# Minibinder mutations against a DUF3168 domain-containing protein

The target is a DUF3168 domain-containing protein from Sandarakinorhabdus sp.

Target sequence: MSINVAVQAAVVAALIDLPGLTGVYDGPPSDAAAPYAVIGPDLVTDWSTKTEIGHAVRLVVTIWDDQPGAARLRGLVSAAQARLRALSGVHGGHRIVLVQMLRAGVAGPDAGWRPGSIEMRLFTHQQ

Starting binder: SIILDLKKISDSDLILIAVKVASGLGYEPNEGVLDTIHDHVKNIDEDTISLDEFAKKLKERLEKLNQ

Here is the predicted structure of the unmutated complex.
């Protein structure tokens, strides 16, 4: 399995049952009910050692909400960060060795939609 | 002293050992620390190394981050 597909699957598995989310998508959905999560963009770079093929994956997860205030979205971002920080194990032949949380934040609304973003790096070795 | 057989320990597990060593030295895993750990594991040429020597060499690398 490609590293991009493996990471996407791992994130879906971590977030799909997060209380309060309506869905997790690999790109902007045309018709999702708030609040929902979108995976991407991602950037893959080499993280190999002498004996293992490895990848460093910088990833953004965005949760979209439609509430007048940010309280629900902030709670979802916090809960999602906890799930993503705990990512581990083997996914599609790639072991998640380390997870680094980089930043998270909630922006102001635009056209009734408010984004909360989580930026992270995943460090993997192919099995 | 504990001897690490680098032919038997995966680089994934060695990186995890290095994270624990760095944490014990007071280094939290920020981007610079993780890059240093990765370089440390990537550049080991020995077939065996004691845990003490592994930790000493890693400590020396980590101390350069503060310069």
């Amino acid at each position: 399995m490609s590293i991009n597909v493996a990471v996407q699957a791992a994130v879906v598995a971590a977030l799909i049952d997060l209380p309060g989310l309506t869905g997790v998508y690999d790109g902007p959905p045309s018709d999702a009910a708030a609040p929902y999560a979108v995976i991407g963009p991602d950037l893959v770079t080499d993280w190999s050692t002498k004996t293992e093929i490895g990848h460093a994956v910088r990833l953004v997860v965005t949760i979209w909400d439609d509430q007048p205030g940010a309280a629900r979205l902030r709670g979802l971002v916090s809960a999602a960060q906890a799930r993503l920080r705990a990512l581990s194990g083997v996914h599609g032949g790639h072991r998640i060795v380390l997870v680094q949380m980089l930043r998270a934040g909630v922006a102001g609304p635009d056209a009734g939609w408010r984004p909360g973003s989580i930026e992270m790096r995943l460090f993997t070795h192919q099995q | 002293s504990i001897i690490l057989d680098l032919k038997k320990i995966s680089d994934s597990d060695l990186i995890l050992i290095a994270v624990k060593v760095a944490s014990g030295l007071g280094y939290e895993p920020n981007e610079g620390v993780l890059d240093t750990i990765h370089d440390h594991v990537k550049n080991i040429d020995e077939d065996t190394i004691s845990l003490d020597e592994f930790a000493k060499k890693l400590k020396e690398r980590l101390e350069k981050l503060n310069q």

All structures and effects come from comparing computed models of the interface, not from measurement.

## Helix 2 and the target strands

Trial 1, Leu34Glu in the binder, reduces predicted binding relative to the starting design, which serves as the reference. Leu34, in helix 2, packs against target Gln100 and Phe123, whereas the variant cannot be placed reliably. Trading this nonpolar contact for a charge appears costly in this sequence background.

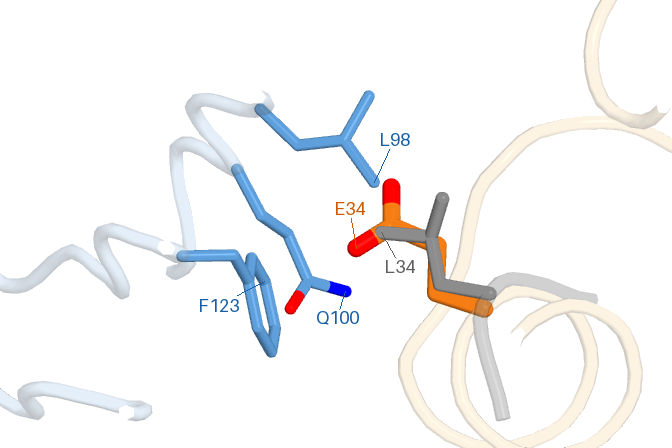
Leu34Glu near target Leu98, Gln100 and Phe123, with the old side chain gray, the new one orange and target residues blue. Dashes in these pictures mark polar contacts in a single prediction; the text counts only contacts that most of the models share.

In trial 2, Asp13Asn + Leu34Arg + Ile44His is less likely to bind, by the model. Asn13 lacks the charge that pairs Asp13 with target Arg95, Arg34 replaces a packing leucine, and His44 alters a loop residue whose backbone bonds to target Lys50. No dependable pose emerges, and any of these could be responsible.

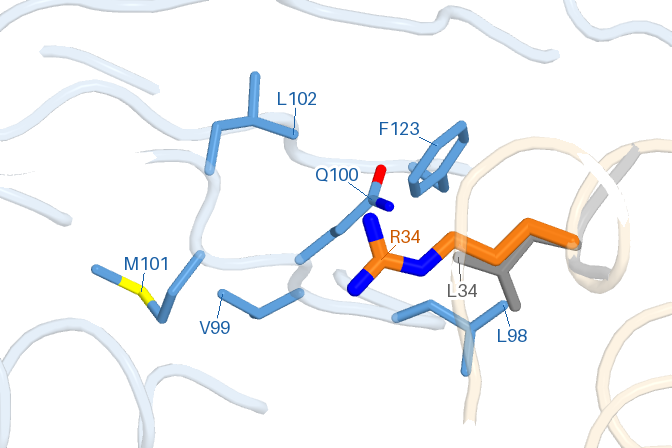
Leu34Arg laid onto the earlier design's pose, near target Leu98, Gln100 and Phe123.

## Helix 1 and the flanking positions

Trial 3 introduces Ser10Thr + Asp13Glu + Leu16Met, and predicted binding is reduced. Loop residue Ser10 only grazes target Glu52 and Arg95. In helix 1, Glu13 lengthens the acid paired with Arg95, and Met16 puts a more flexible chain against target Val97. Either might disturb the fit, but the docking is too uncertain to tell.

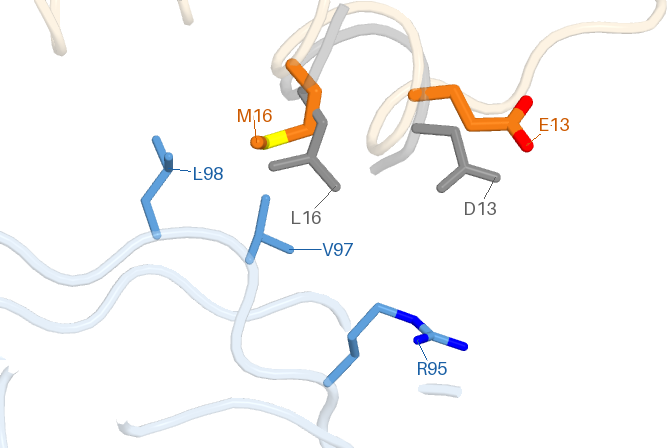
Leu16Met and Asp13Glu near target Arg95, Val97 and Leu98.

With Asn30Asp, trial 4 leaves predicted binding essentially unchanged. Both side chains merely brush target Gln100, which may explain why this loop position tolerates a charge. The mutation is not kept.

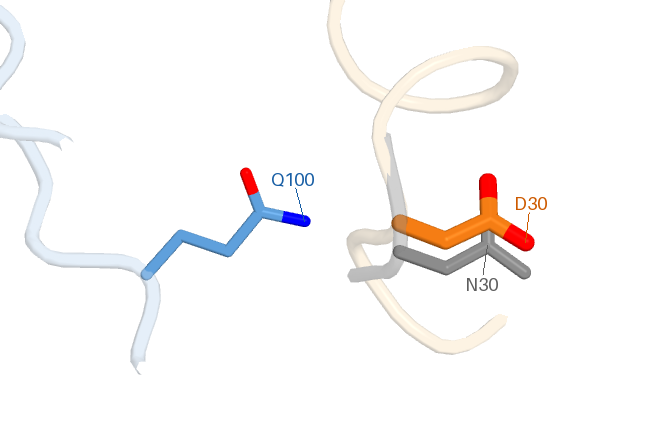
Asn30Asp beside target Gln100.

The variant in trial 5, Asp11Trp + Ile15Phe + Leu34Thr, is predicted to bind more weakly. In the reference, Asp11 hydrogen-bonds to target Thr49 and Thr51, and Ile15 rests on target Trp47. Aromatic rings may crowd these sites, while Thr34 offers less nonpolar surface than leucine. Without a trustworthy pose, these explanations remain tentative.

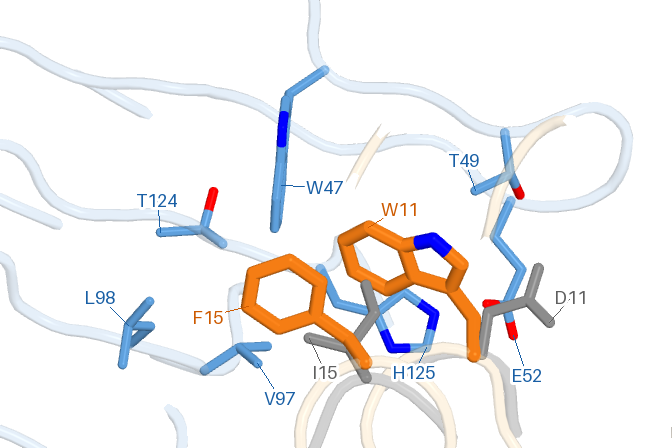
Asp11Trp and Ile15Phe near target Trp47, Thr49, Glu52, Val97 and Leu98.

For Asp13Tyr + His38Lys + Lys42Pro, trial 6, predicted binding is reduced. Tyr13 cannot form the salt bridge to target Arg95. Lys38 lacks the histidine ring that lies on target Trp47 and bonds to the backbone of Trp47 and Ser48. Position 42 makes little contact, but proline could distort helix 2. The model finds no convincing placement.

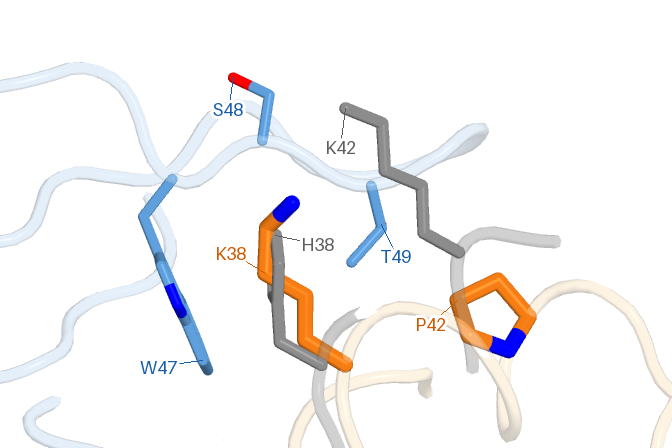
His38Lys and Lys42Pro near target Trp47, Ser48 and Thr49.

Trial 7, Ser10Arg + Leu16Phe + Ile44Thr, is less likely to bind, by the model. Arg10 brings positive charge near target Arg95, Phe16 adds bulk at target Val97, and Thr44 changes the loop beside target Lys50. Repulsion or crowding is plausible, although the complex is too poorly defined to show either.

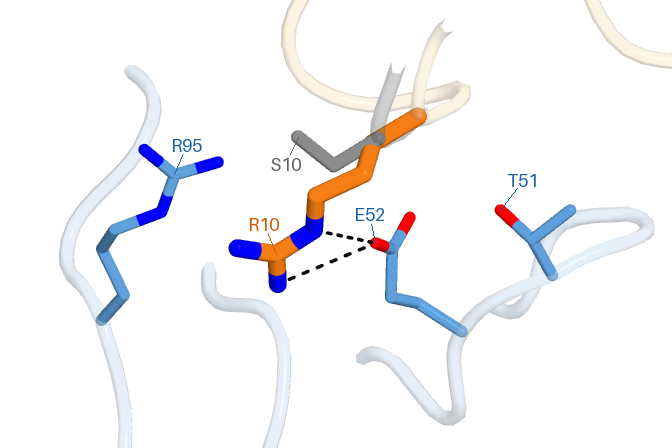
Ser10Arg near target Thr51, Glu52 and Arg95.

## The loop between helices 1 and 2

Pro29Leu, in trial 8, improves predicted binding and becomes the reference. Pro29 scarcely reaches target Gln100, whereas Leu29 forms a backbone hydrogen bond to it. Replacing proline frees a backbone NH and relaxes the loop, which may permit this bond. Elsewhere, binder Asp11 no longer sits close to the like charge of target Glu52, and binder Ser12 loses its backbone bond to that residue.

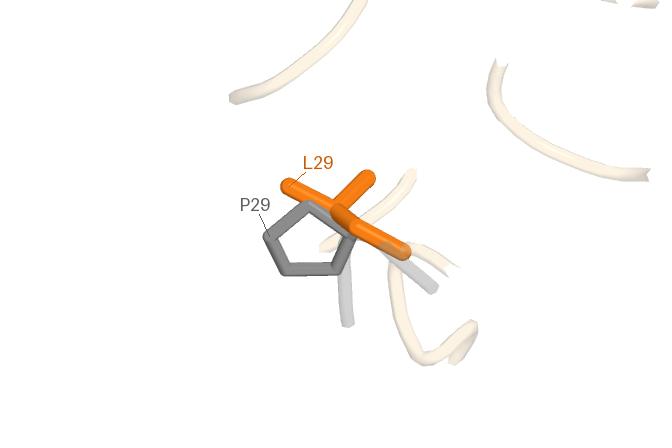
Pro29Leu, with no target residue close enough to be drawn.

Trial 9 applies Asn30Asp to the new reference, and predicted binding is about the same. A faint contact with target Arg121 disappears and another with Gln100 persists, consistent with a peripheral position. The mutation is set aside.

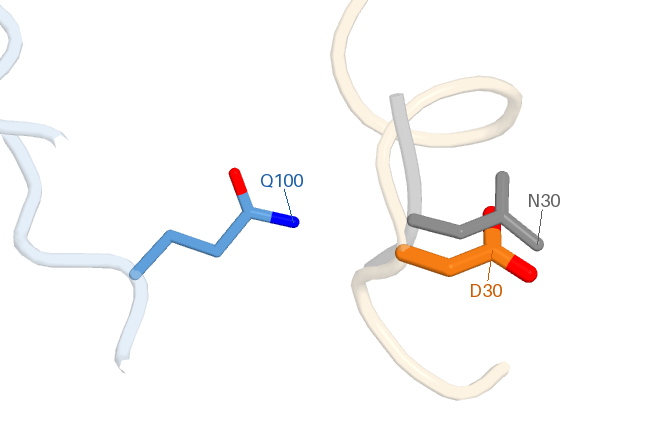
Asn30Asp in the Leu29 background, beside target Gln100.

## The target loop around Thr49

In trial 10, the Asp11Glu variant is predicted to bind more weakly. Glu11 keeps the hydrogen bonds to target Thr49 and Thr51 and adds backbone-mediated bonds with Lys50, Thr51 and Glu52, while binder Ser12 gains a bond to Glu52. However, the longer side chain brings negative charge close to Glu52 again. That repulsion may outweigh the added bonds.

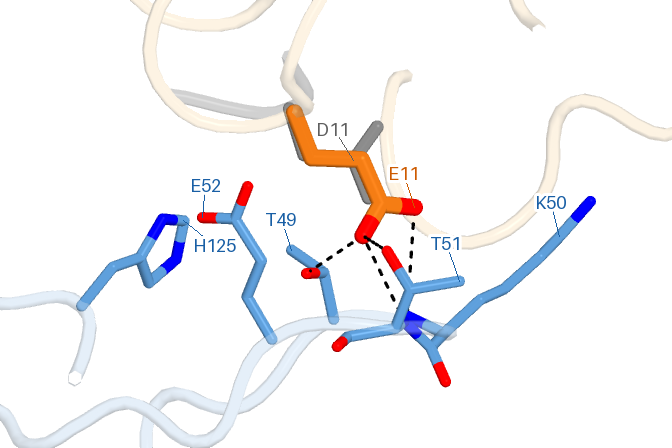
Asp11Glu near target Thr49, Lys50, Thr51, Glu52 and His125.

## Around target Gln100 and Phe123

Predicted binding is greatly reduced by Asn30Asp + Leu34Glu + Lys57Thr in trial 11. Glu34 replaces the leucine against target Gln100 and Phe123, Asp30 adds another acid nearby, and Thr57 removes a positive charge from helix 3, where Lys57 has no lasting target contact. No reliable pose results, so an interface effect cannot be distinguished from an effect on the binder's fold.

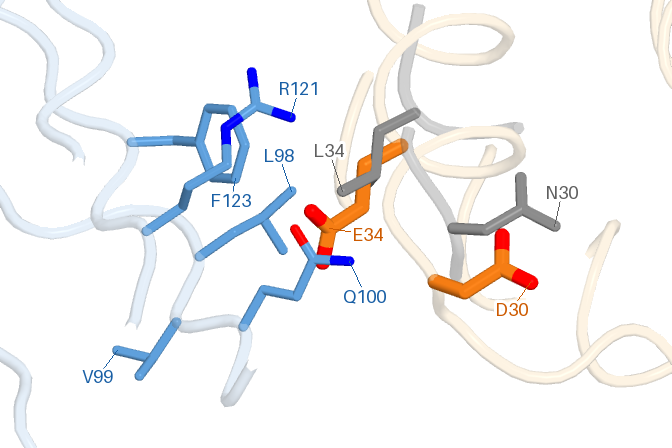
Leu34Glu and Asn30Asp near target Leu98, Gln100, Arg121 and Phe123.

Trial 12 combines Ser23Ala + Leu29Asp + Ser50Thr and is less likely to bind, by the model. Asp29 retains the backbone bond to target Gln100, binder positions 23 and 50 still make no persistent contact, and binder Ser12 gains a bond to target Glu52. These contacts do not explain the decline.

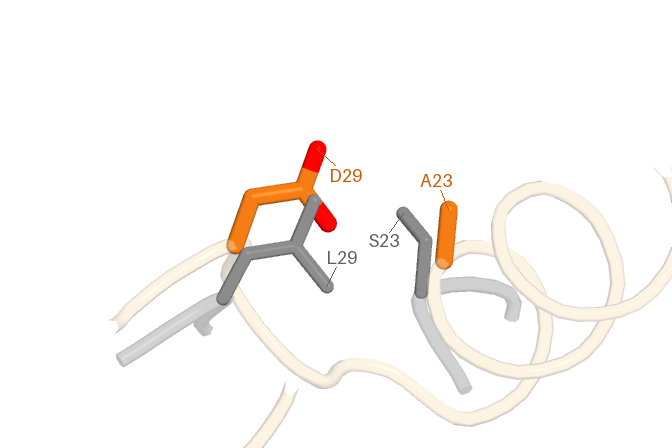
Leu29Asp and Ser23Ala, with no target residue close enough to be drawn.

With Ser10Thr + Leu16Tyr + Leu34Met, the trial 13 variant is predicted to bind much more weakly. Position 10 is peripheral, but Leu16 now packs against target Val97 and Leu98, where a large, hydroxyl-bearing ring may fit poorly. Met34 reshapes the side chain facing target Gln100 and Phe123. The pose is unresolved, and no mutation can be singled out.

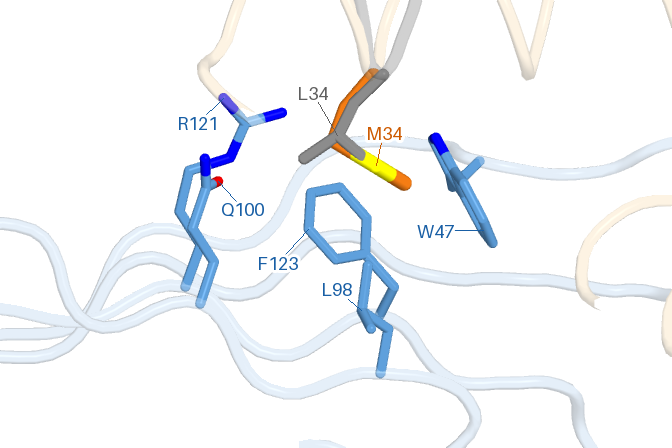
Leu34Met near target Trp47, Leu98, Gln100, Arg121 and Phe123.

Trial 14, Asn30Asp + Leu34Glu + Asp35Glu, improves predicted binding, and all three mutations enter the reference. Glu34 gives up packing on target Gln100 but stays against Phe123 and gains a hydrogen bond to Trp47, plausibly through the indole NH. Asp30 remains marginal, and position 35 has no sustained contact before or after. Given trials 1 and 11, the value of Glu34 evidently depends on its background. Glutamate suits helices better than aspartate, so Glu35 may steady helix 2, but that effect is not isolated.

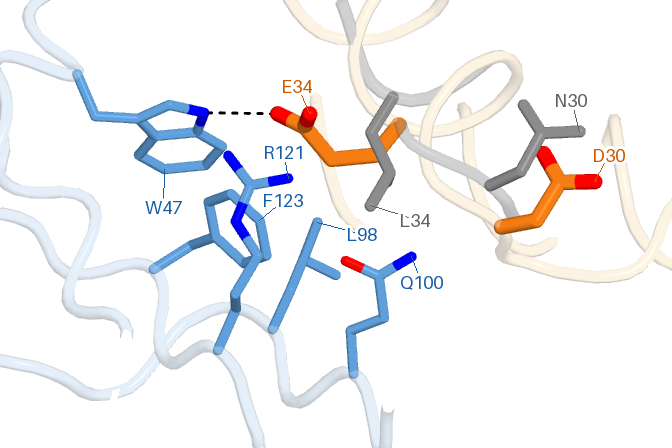
Leu34Glu and Asn30Asp near target Trp47, Gln100, Arg121 and Phe123.

## Helix 1 against target Arg95 and Val97

Asp13Ser, trial 15, sharply reduces predicted binding. Asp13 forms a salt bridge with target Arg95, whereas the short, neutral serine holds no contact with the target. As this is the only mutation, the charge pair is probably a major anchor.

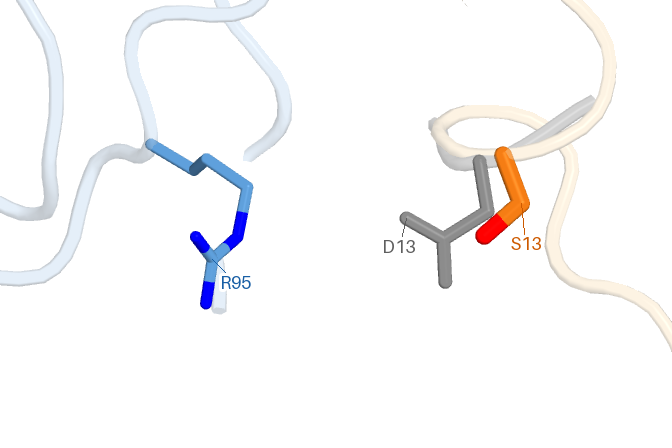
Asp13Ser beside target Arg95.

In trial 16, Leu16Ile + Ser50Thr + Phe54Met is predicted to bind more tightly and becomes the reference. Ile16 packs against target Val97, as leucine does. Binder positions 50, in a strand, and 54, in helix 3, stay out of steady contact. A subtler fit or altered internal packing could contribute, but the contacts do not identify the cause.

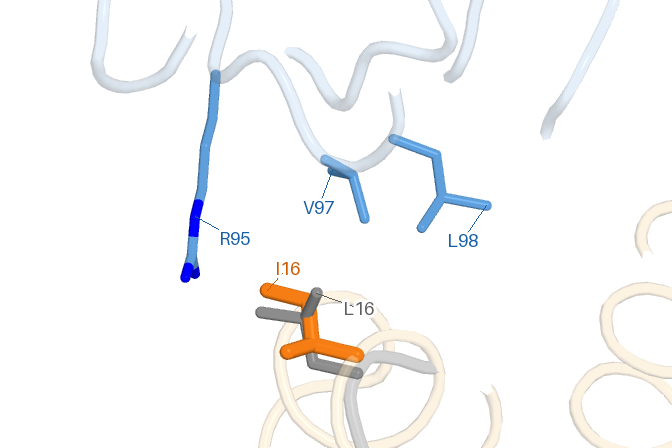
Leu16Ile near target Arg95, Val97 and Leu98.

## The resulting interface

The best design carries Leu16Ile + Pro29Leu + Asn30Asp + Leu34Glu + Asp35Glu + Ser50Thr + Phe54Met. It is far more likely to bind than the starting design, by the model, and its interface is predicted with confidence.

Final binder: SIILDLKKISDSDLIIIAVKVASGLGYELDEGVEETIHDHVKNIDEDTITLDEMAKKLKERLEKLNQ

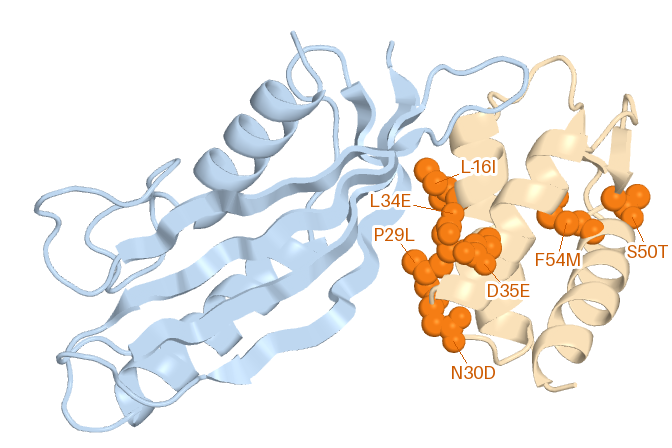
The final complex, with the target pale blue, the binder pale orange and side chains that differ from the start as orange spheres.

On helix 1, the predictions favor Asp13 paired with target Arg95 and a short acid at position 11 bonding to target Thr49 and Thr51. Ser12 bonds to target His125, while the branched aliphatic Ile15, Ile16 and Val19 together cover target Trp47, Val97 and Leu98. On helix 2, Glu31 pairs with target Arg121, His38 lies on and bonds to Trp47, and Lys42 packs on Thr49. Position 34 meets target Phe123 with leucine or, in a suitable background, a glutamate that also bonds to Trp47. Leucine is favored over proline at 29, although its bond to target Gln100 is not among the final contacts.

The predictions argue most clearly against losing the acid at 13 or extending the one at 11 toward target Glu52. Aromatic residues at 11, 15 and 16, and replacement of His38, also look unfavorable, but were tested only in combination with other mutations.